# Fitting a helical minibinder to a DUF4440 protein

How does a helix grip a surface that is both oily and polar? The site here is built mostly from β-strands, where valines and leucines lie among serines, charged side chains and backbone groups. Covering the oily parts releases water, but a polar group that loses its water needs another partner.

The target is a DUF4440 domain-containing protein from the Rhodococcus erythropolis group.

Target sequence: MTHARTPADLHRLFGGALERRDLEALISLFDDEAVLDMGGELVSGQDNLRDALSAYLALDLTMEISTRSVHESGGIALLAAEWKSAPRTNPSLISEGVSVEVARRQPDGRWLFLVDVPSFGAN

The starting design is a 67-residue minibinder that meets the site with its second and third helices.

Starting sequence: MMTFEERYEDFKRRFERLIESGKINEQDAFILKVLMRIFERYRDSRSGPEVTVLFRIIEDFLEEFER

Folding the sequences together gives this model.
């Protein structure tokens, strides 16, 4: 399984896993302690994250993600990305926004998401 | 031992000082603003463990810039 060697790799790997509809690849990008904002509520715990990401995959969205910024210090990184998505069945219904993430480096050198707020701001 | 509200006000004060000092760039300031807004948004949440994760992350982040 491909893993993130830099914090910014997380955005690329996330986008790729979404395009492939690969739930296990998506889950593998999240720290065991990760929290994810889904619909304005934070979820945590691997079972809950799996349920949330599975529901997200069912939306069958295209996704373009471009890393906007990375600030890395002490094994912690703050990331922001610009994203654009649309349902495959109706590509004219474009949504876009800015995500903010916190990533944490693991003992083996992999980077994993610890906090993910996918739809924090518009424009 | 600090209460949740005391922790929130402490974070707010430290964030304001970092902004005023010019020690962080525009993108890091934006990220800090986002993290504080997330923290504030969820402080009354039923999700206590998740809020604790946010608290630890914000604390670590503030300390890194304050060095």

All structures and binding outcomes here are computed predictions, and none has been measured. Each round edits the baseline, the best design so far, and is compared with it. Edits are carried forward only when they yield a new baseline.

## Round 1: R41M

Binder R41, on helix 2, forms a salt bridge with target D37. Is it true that R41M would leave binding unaffected?

No, predicted binding rises sharply, and this becomes the baseline. M41 rests against target F120, while binder Q27 gains contact with target H71 and binder L54 leaves target L42. Methionine's flexible, nonpolar chain suits an aromatic neighbour, and covering that ring probably pays more than a salt bridge competing with water.

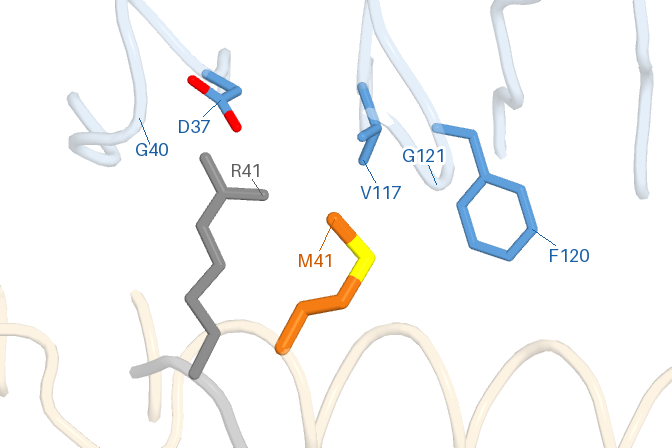
R41M near target D37, V117 and F120, with the old side chain gray, the new one orange and target residues blue. Here and below, any dashes link polar atoms that lie close in one sampled model; some don't hold up in repeat predictions, and the text doesn't count them.

## Round 2: N25S/E50I

Binder N25 sits in a loop without a lasting target contact. E50, on helix 3, lies against target V35, L42, V43 and S44, hydrogen bonding to S44, backbone included. Could N25S/E50I cost the binder some grip?

Yes, the predicted grip loosens greatly. S25 also stays clear of the target, while I50 meets target V35, L42 and V115 but cannot hydrogen bond through its side chain. That loss may matter, though this pair cannot separate the edits.

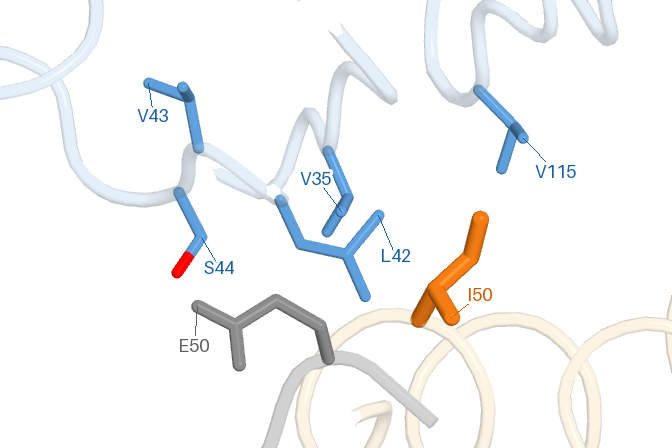
E50I among target V35, L42, V43, S44 and V115.

## Round 3: E50D

Binder E50 reaches target S44, and aspartate carries the same charge on a shorter chain. Is E50D better, worse or equivalent?

It is predicted to be much worse, and no reliable bound arrangement emerges. Charge alone seems insufficient: glutamate's extra carbon may be needed to lie across target L42 and reach the strand's polar groups.

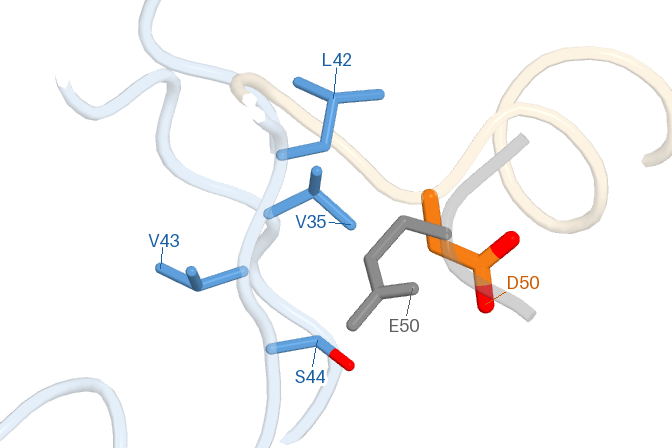
E50D overlaid on the baseline pose beside target L42, V43 and S44.

## Round 4: E64Q

Binder E64, late in helix 3, makes no consistent target contact in the baseline. Would E64Q leave binding unaffected?

No, predicted binding rises, and the baseline now carries R41M/E64Q. Q64 only brushes target S73, too little to explain the gain. Removing a negative charge near an acidic target surface may help.

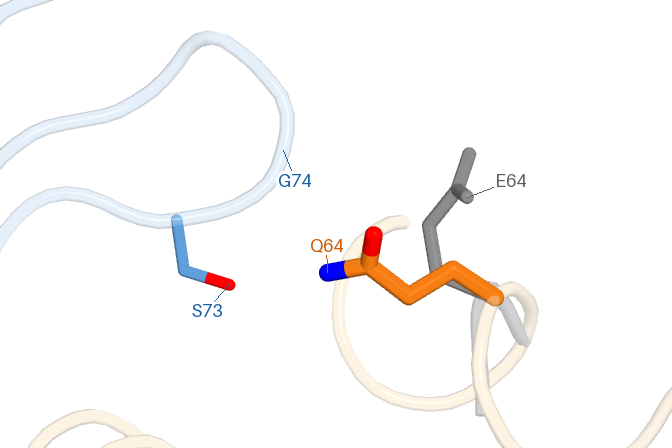
E64Q beside target S73 and G74.

## Round 5: I57F/F61Y

On helix 3, binder I57 leans on target L114, and F61 covers target S73 and I76. Could I57F/F61Y weaken the hold?

Yes, the predicted hold is far weaker, with no dependable placement on the target. Both edits add bulk and may crowd the neighbouring turns of the helix against the sheet, but their separate effects are unresolved here.

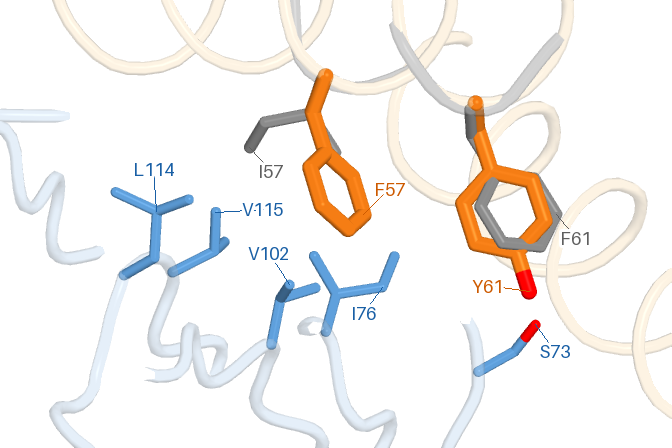
I57F/F61Y overlaid on the baseline pose near target S73, I76 and L114.

## Round 6: E50I

Binder E50 still spans target V35, L42 and V43 and hydrogen bonds to S44. Does E50I alone make a better, worse or equivalent binder?

A worse one, by prediction. I50 again meets target V35, L42 and V115, and the hydrogen bond from binder S47 to the target L42 backbone disappears. Binder Q27 and F30 also lose contacts as I31 gains some. The new oily contact apparently cannot replace glutamate's fit along the strand.

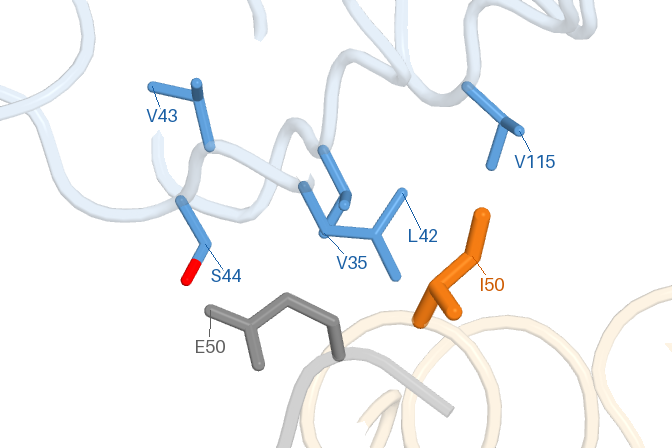
E50I near target V35, L42, S44 and V115.

## Round 7: F61Y

Binder F61 rests on target S73 and I76. Is it true that F61Y, which adds just a hydroxyl, would leave binding unchanged?

No, predicted binding drops steeply. Y61 only grazes those two residues, although binder I38 gains contact with target V117. The hydroxyl may lack room or a partner, displacing the ring. This edit can therefore do harm without I57F.

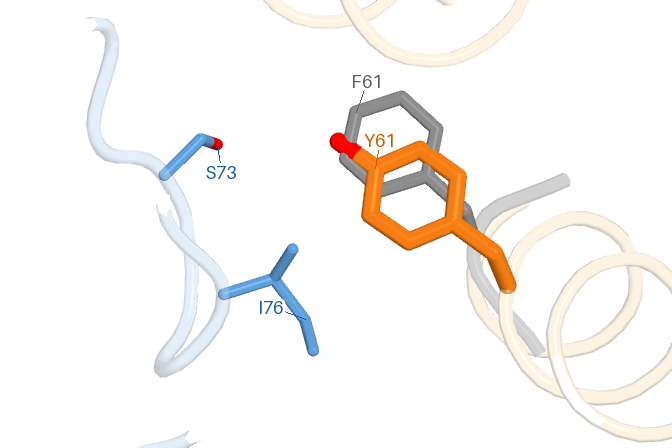
F61Y beside target S73 and I76.

## Round 8: F30T

Binder F30, on helix 2, lies against target H71 and L78. Could F30T cost some grip?

Yes, a great deal in the prediction. T30 scarcely reaches either residue; binder I31 picks up target L78, and binder S47 loses its hydrogen bond. A small polar side chain probably leaves bare the surface that the ring covers.

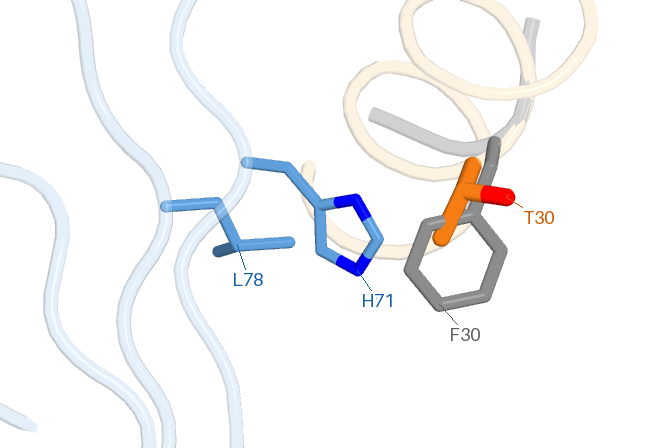
F30T beside target H71 and L78.

## Round 9: L54Y

Binder L54, in helix 3, sits on target V115. Is L54Y better, worse or equivalent?

It is predicted to be far worse, and the binder's position becomes uncertain. Tyrosine's long, rigid ring and polar tip probably fit poorly where leucine nestles against a valine.

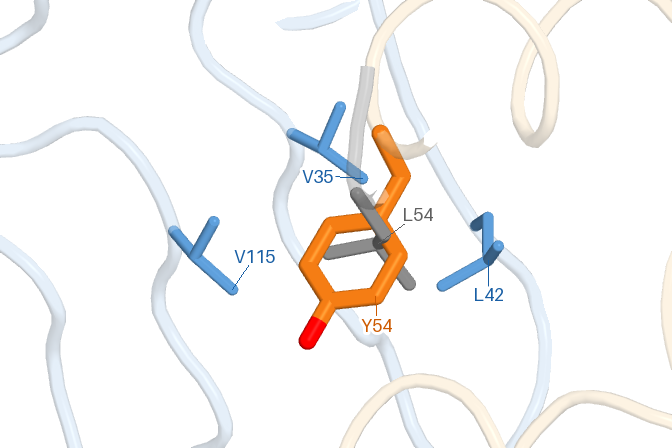
L54Y near target V35, L42 and V115.

## Round 10: F30L

Binder F30 bridges target H71 and L78, and leucine is also nonpolar. Would F30L leave binding as it is?

No, predicted binding falls sharply, leaving no trustworthy pose. Taken with F30T, this suggests that oiliness is not enough and that the ring's size and flat face matter.

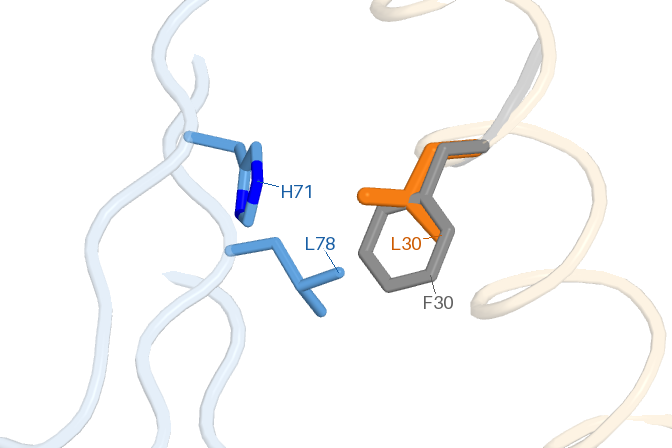
F30L overlaid on the baseline pose beside target H71 and L78.

## Round 11: Y42P/F61M

Binder Y42, on helix 2, hydrogen bonds to target D37 and presses on D37 and L42. Binder F61 covers target S73 and I76. Could Y42P/F61M loosen the grip?

Yes, the predicted grip loosens greatly, and no clear binding arrangement remains. Proline removes the hydroxyl and can disrupt a helix, while methionine gives up a flat ring. Either could be responsible.

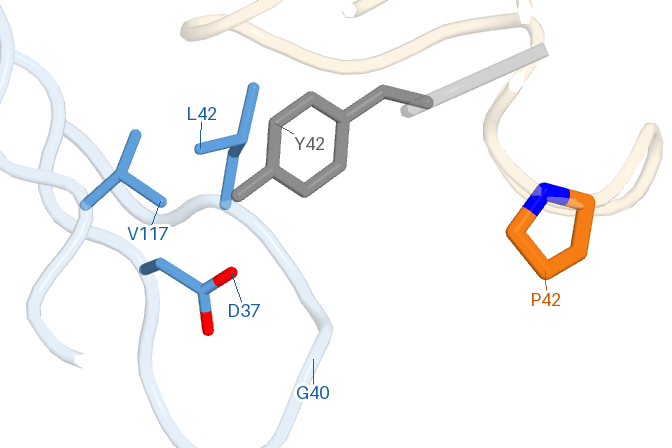
Y42P overlaid on the baseline pose near target D37, L42 and V117.

## Round 12: I31L

Binder I31, on helix 2, touches target H71. Leucine has the same atoms, branched differently. Is I31L better, worse or equivalent?

Much worse, according to the prediction. L31 reaches both target H71 and L78, but binder F30 loses L78. Binder Q27 loses its hydrogen bond to the target E72 backbone, and binder M41 leaves target V117. The altered branching may push its neighbours out of place.

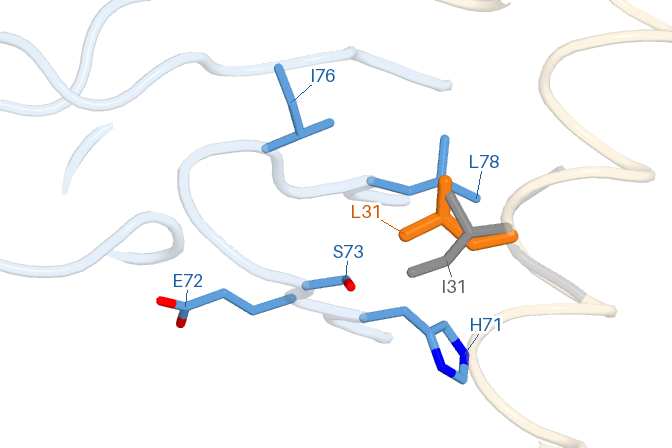
I31L near target H71, E72 and L78.

## Round 13: Q27I/L54Y

Binder Q27, early in helix 2, touches target H71 and hydrogen bonds to the E72 backbone. Binder L54 rests on target V115. Is it true that Q27I/L54Y would leave binding unaffected?

No, predicted binding drops sharply, with no settled pose. Isoleucine cannot make that hydrogen bond, but L54Y alone has a similar outcome, so little is learned about position 27.

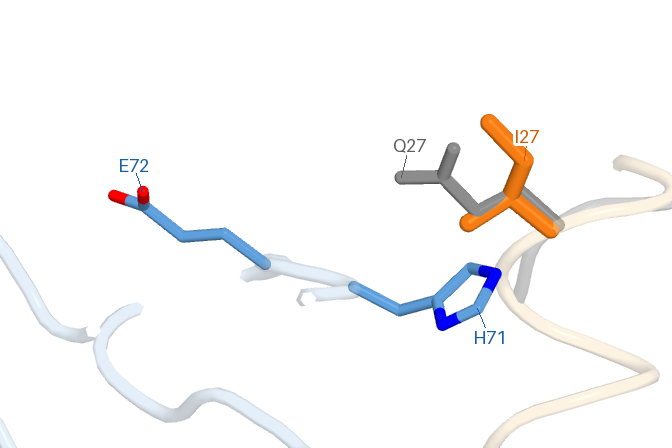
Q27I overlaid on the baseline pose beside target H71 and E72.

## Round 14: E50K

Binder E50 offers hydrogen bond acceptors to target S44, whereas lysine offers donors and the opposite charge. Could E50K cost some grip?

Yes, the predicted grip loosens. K50 touches target L42 and S44 and hydrogen bonds to the L42 backbone, but the S44 bonds go, as does binder S47's bond to L42. Binder Q27 and F30 also lose contacts. Length and polarity alone apparently do not reproduce glutamate's fit.

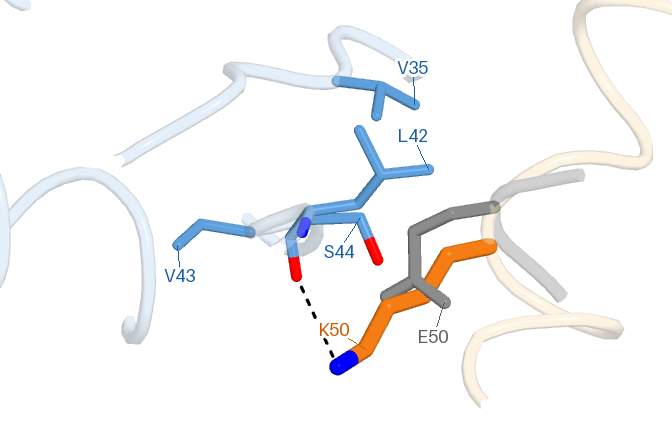
E50K beside target L42, V43 and S44.

## Round 15: V53E

Binder V53, on helix 3, contacts target V35. Does V53E give a better, worse or equivalent binder?

The prediction is far worse, and the binder takes a different pose. E53 now hydrogen bonds to target S73 and lies against S73 and I76, across the site. A negative charge may be unwelcome at the original spot, where target V35 is flanked by acidic E33 and D37.

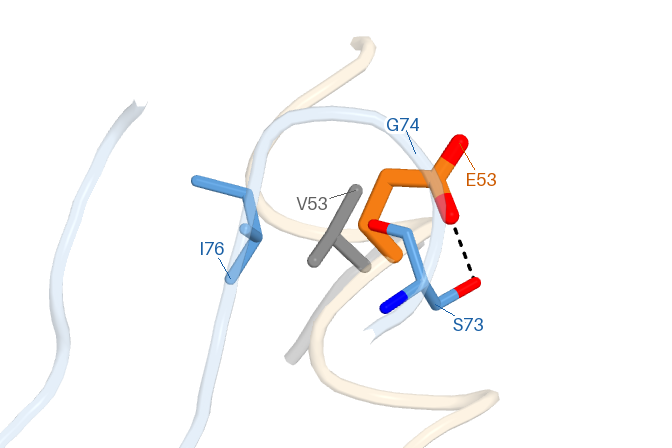
V53E near target S73, G74 and I76, with the earlier binder overlaid on the variant's pose.

## Round 16: Y42N/E50M

Binder Y42 engages target D37 and L42, and binder E50 hydrogen bonds to target S44. Would Y42N/E50M leave binding unaffected?

No, predicted binding falls steeply. N42 has no lasting target contact, while M50 meets target V35, L42 and V115, much as isoleucine does. Binder M41, S47 and L54 lose contacts too. Both edits remove hydrogen bonds, which may explain the fall, but neither is isolated.

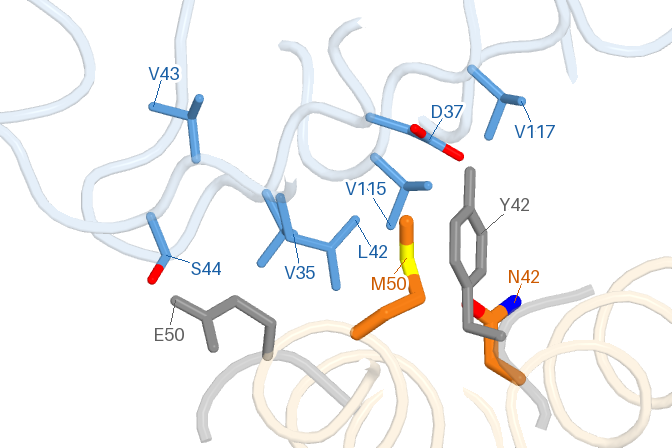
Y42N/E50M near target V35, D37, L42, S44 and V115.

## Round 17: F30T/I38W

On helix 2, binder F30 covers target H71 and L78, and I38 meets target F120. Could F30T/I38W weaken the hold?

Yes, the predicted hold weakens greatly, and the binder cannot be placed reliably. Tryptophan may be too bulky here, but F30T is already costly alone, so we learn only that I38W does not rescue it.

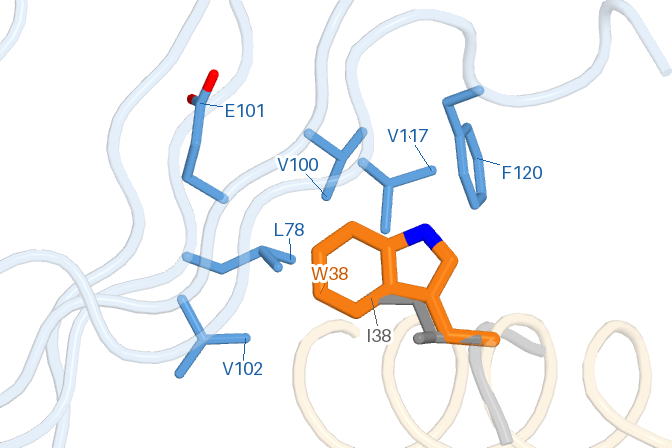
I38W overlaid on the baseline pose near target V100, V117 and F120.

## Round 18: V34W/Q64T

Binder V34, in helix 2, rests on target L78, while binder Q64 brushes target S73. Is V34W/Q64T better, worse or equivalent?

It is predicted to be much worse. W34 reaches target L78 and F120, and T64 makes no persistent contact. Binder I38 loses target F120 and binder M41 loses target V117, suggesting that the large ring displaces them, though Q64T may contribute.

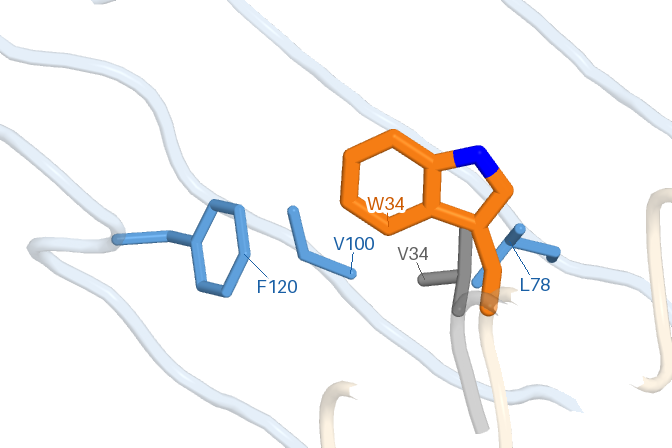
V34W near target L78, V100 and F120.

## Round 19: Q27N/V53R

Binder Q27 touches target H71 and hydrogen bonds to the E72 backbone, and binder V53 contacts target V35. Is it true that Q27N/V53R would leave binding unaffected?

No, predicted binding rises, and both edits join the baseline. N27 and R53 keep their predecessors' contacts. Binder V34, I38 and V51 gain contact with target F120, V117 and L42, respectively. Meanwhile binder S47 and E50 lose hydrogen bonds to the target backbone, and E50 leaves target V35.

The shorter amide may let helix 2 settle closer, and arginine may suit the acidic surroundings while its carbon chain covers target V35. Neither edit can be credited alone.

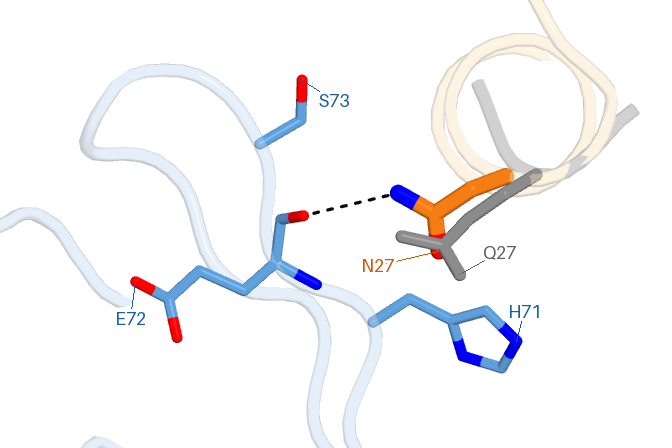
Q27N beside target H71, E72 and S73.

## The resulting design

The best design carries Q27N/R41M/V53R/E64Q. Its interface is modelled with confidence, and it is predicted to bind far better than the starting design.

Final sequence: MMTFEERYEDFKRRFERLIESGKINENDAFILKVLMRIFEMYRDSRSGPEVTRLFRIIEDFLEQFER

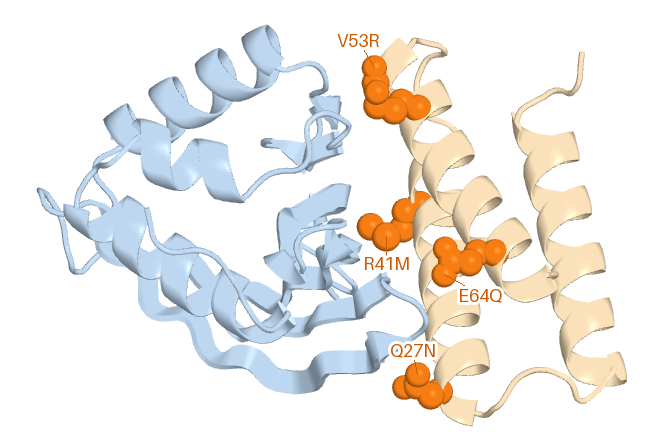
The final complex, with the target pale blue, the binder pale orange and side chains that differ from the start as orange spheres.

## What this target wants

The predictions favor closely fitted nonpolar side chains along both helices. On helix 2, binder F30 covers target H71 and L78, with I31 supporting it at H71. Binder V34, I38 and M41 gather around target F120, where methionine at 41 is preferred to a salt-bridging arginine. On helix 3, binder L54 and I57 cover target V115 and L114, and F61 finally lies against target I76, V102, R104 and L114.

Around that core, the predictions favor polar groups with suitable reach. Binder N27 and Q64 offer neutral amides to the target backbone at E72 and G74, and binder Y42 hydrogen bonds to target D37, although changes at 42 are never tested alone. Glutamate at binder position 50 outperforms every replacement tried. Its bonds to target S44 do not persist in the final model, so its fit over target L42 and V43 may matter as much. Binder position 53 accommodates valine or, alongside Q27N, arginine.

The predictions argue against shrinking the ring at binder position 30, changing the branching at 31, putting tyrosine at 54 or 61, and placing glutamate at 53 or 64. They also counsel caution with any new contact that comes at a neighbour's expense.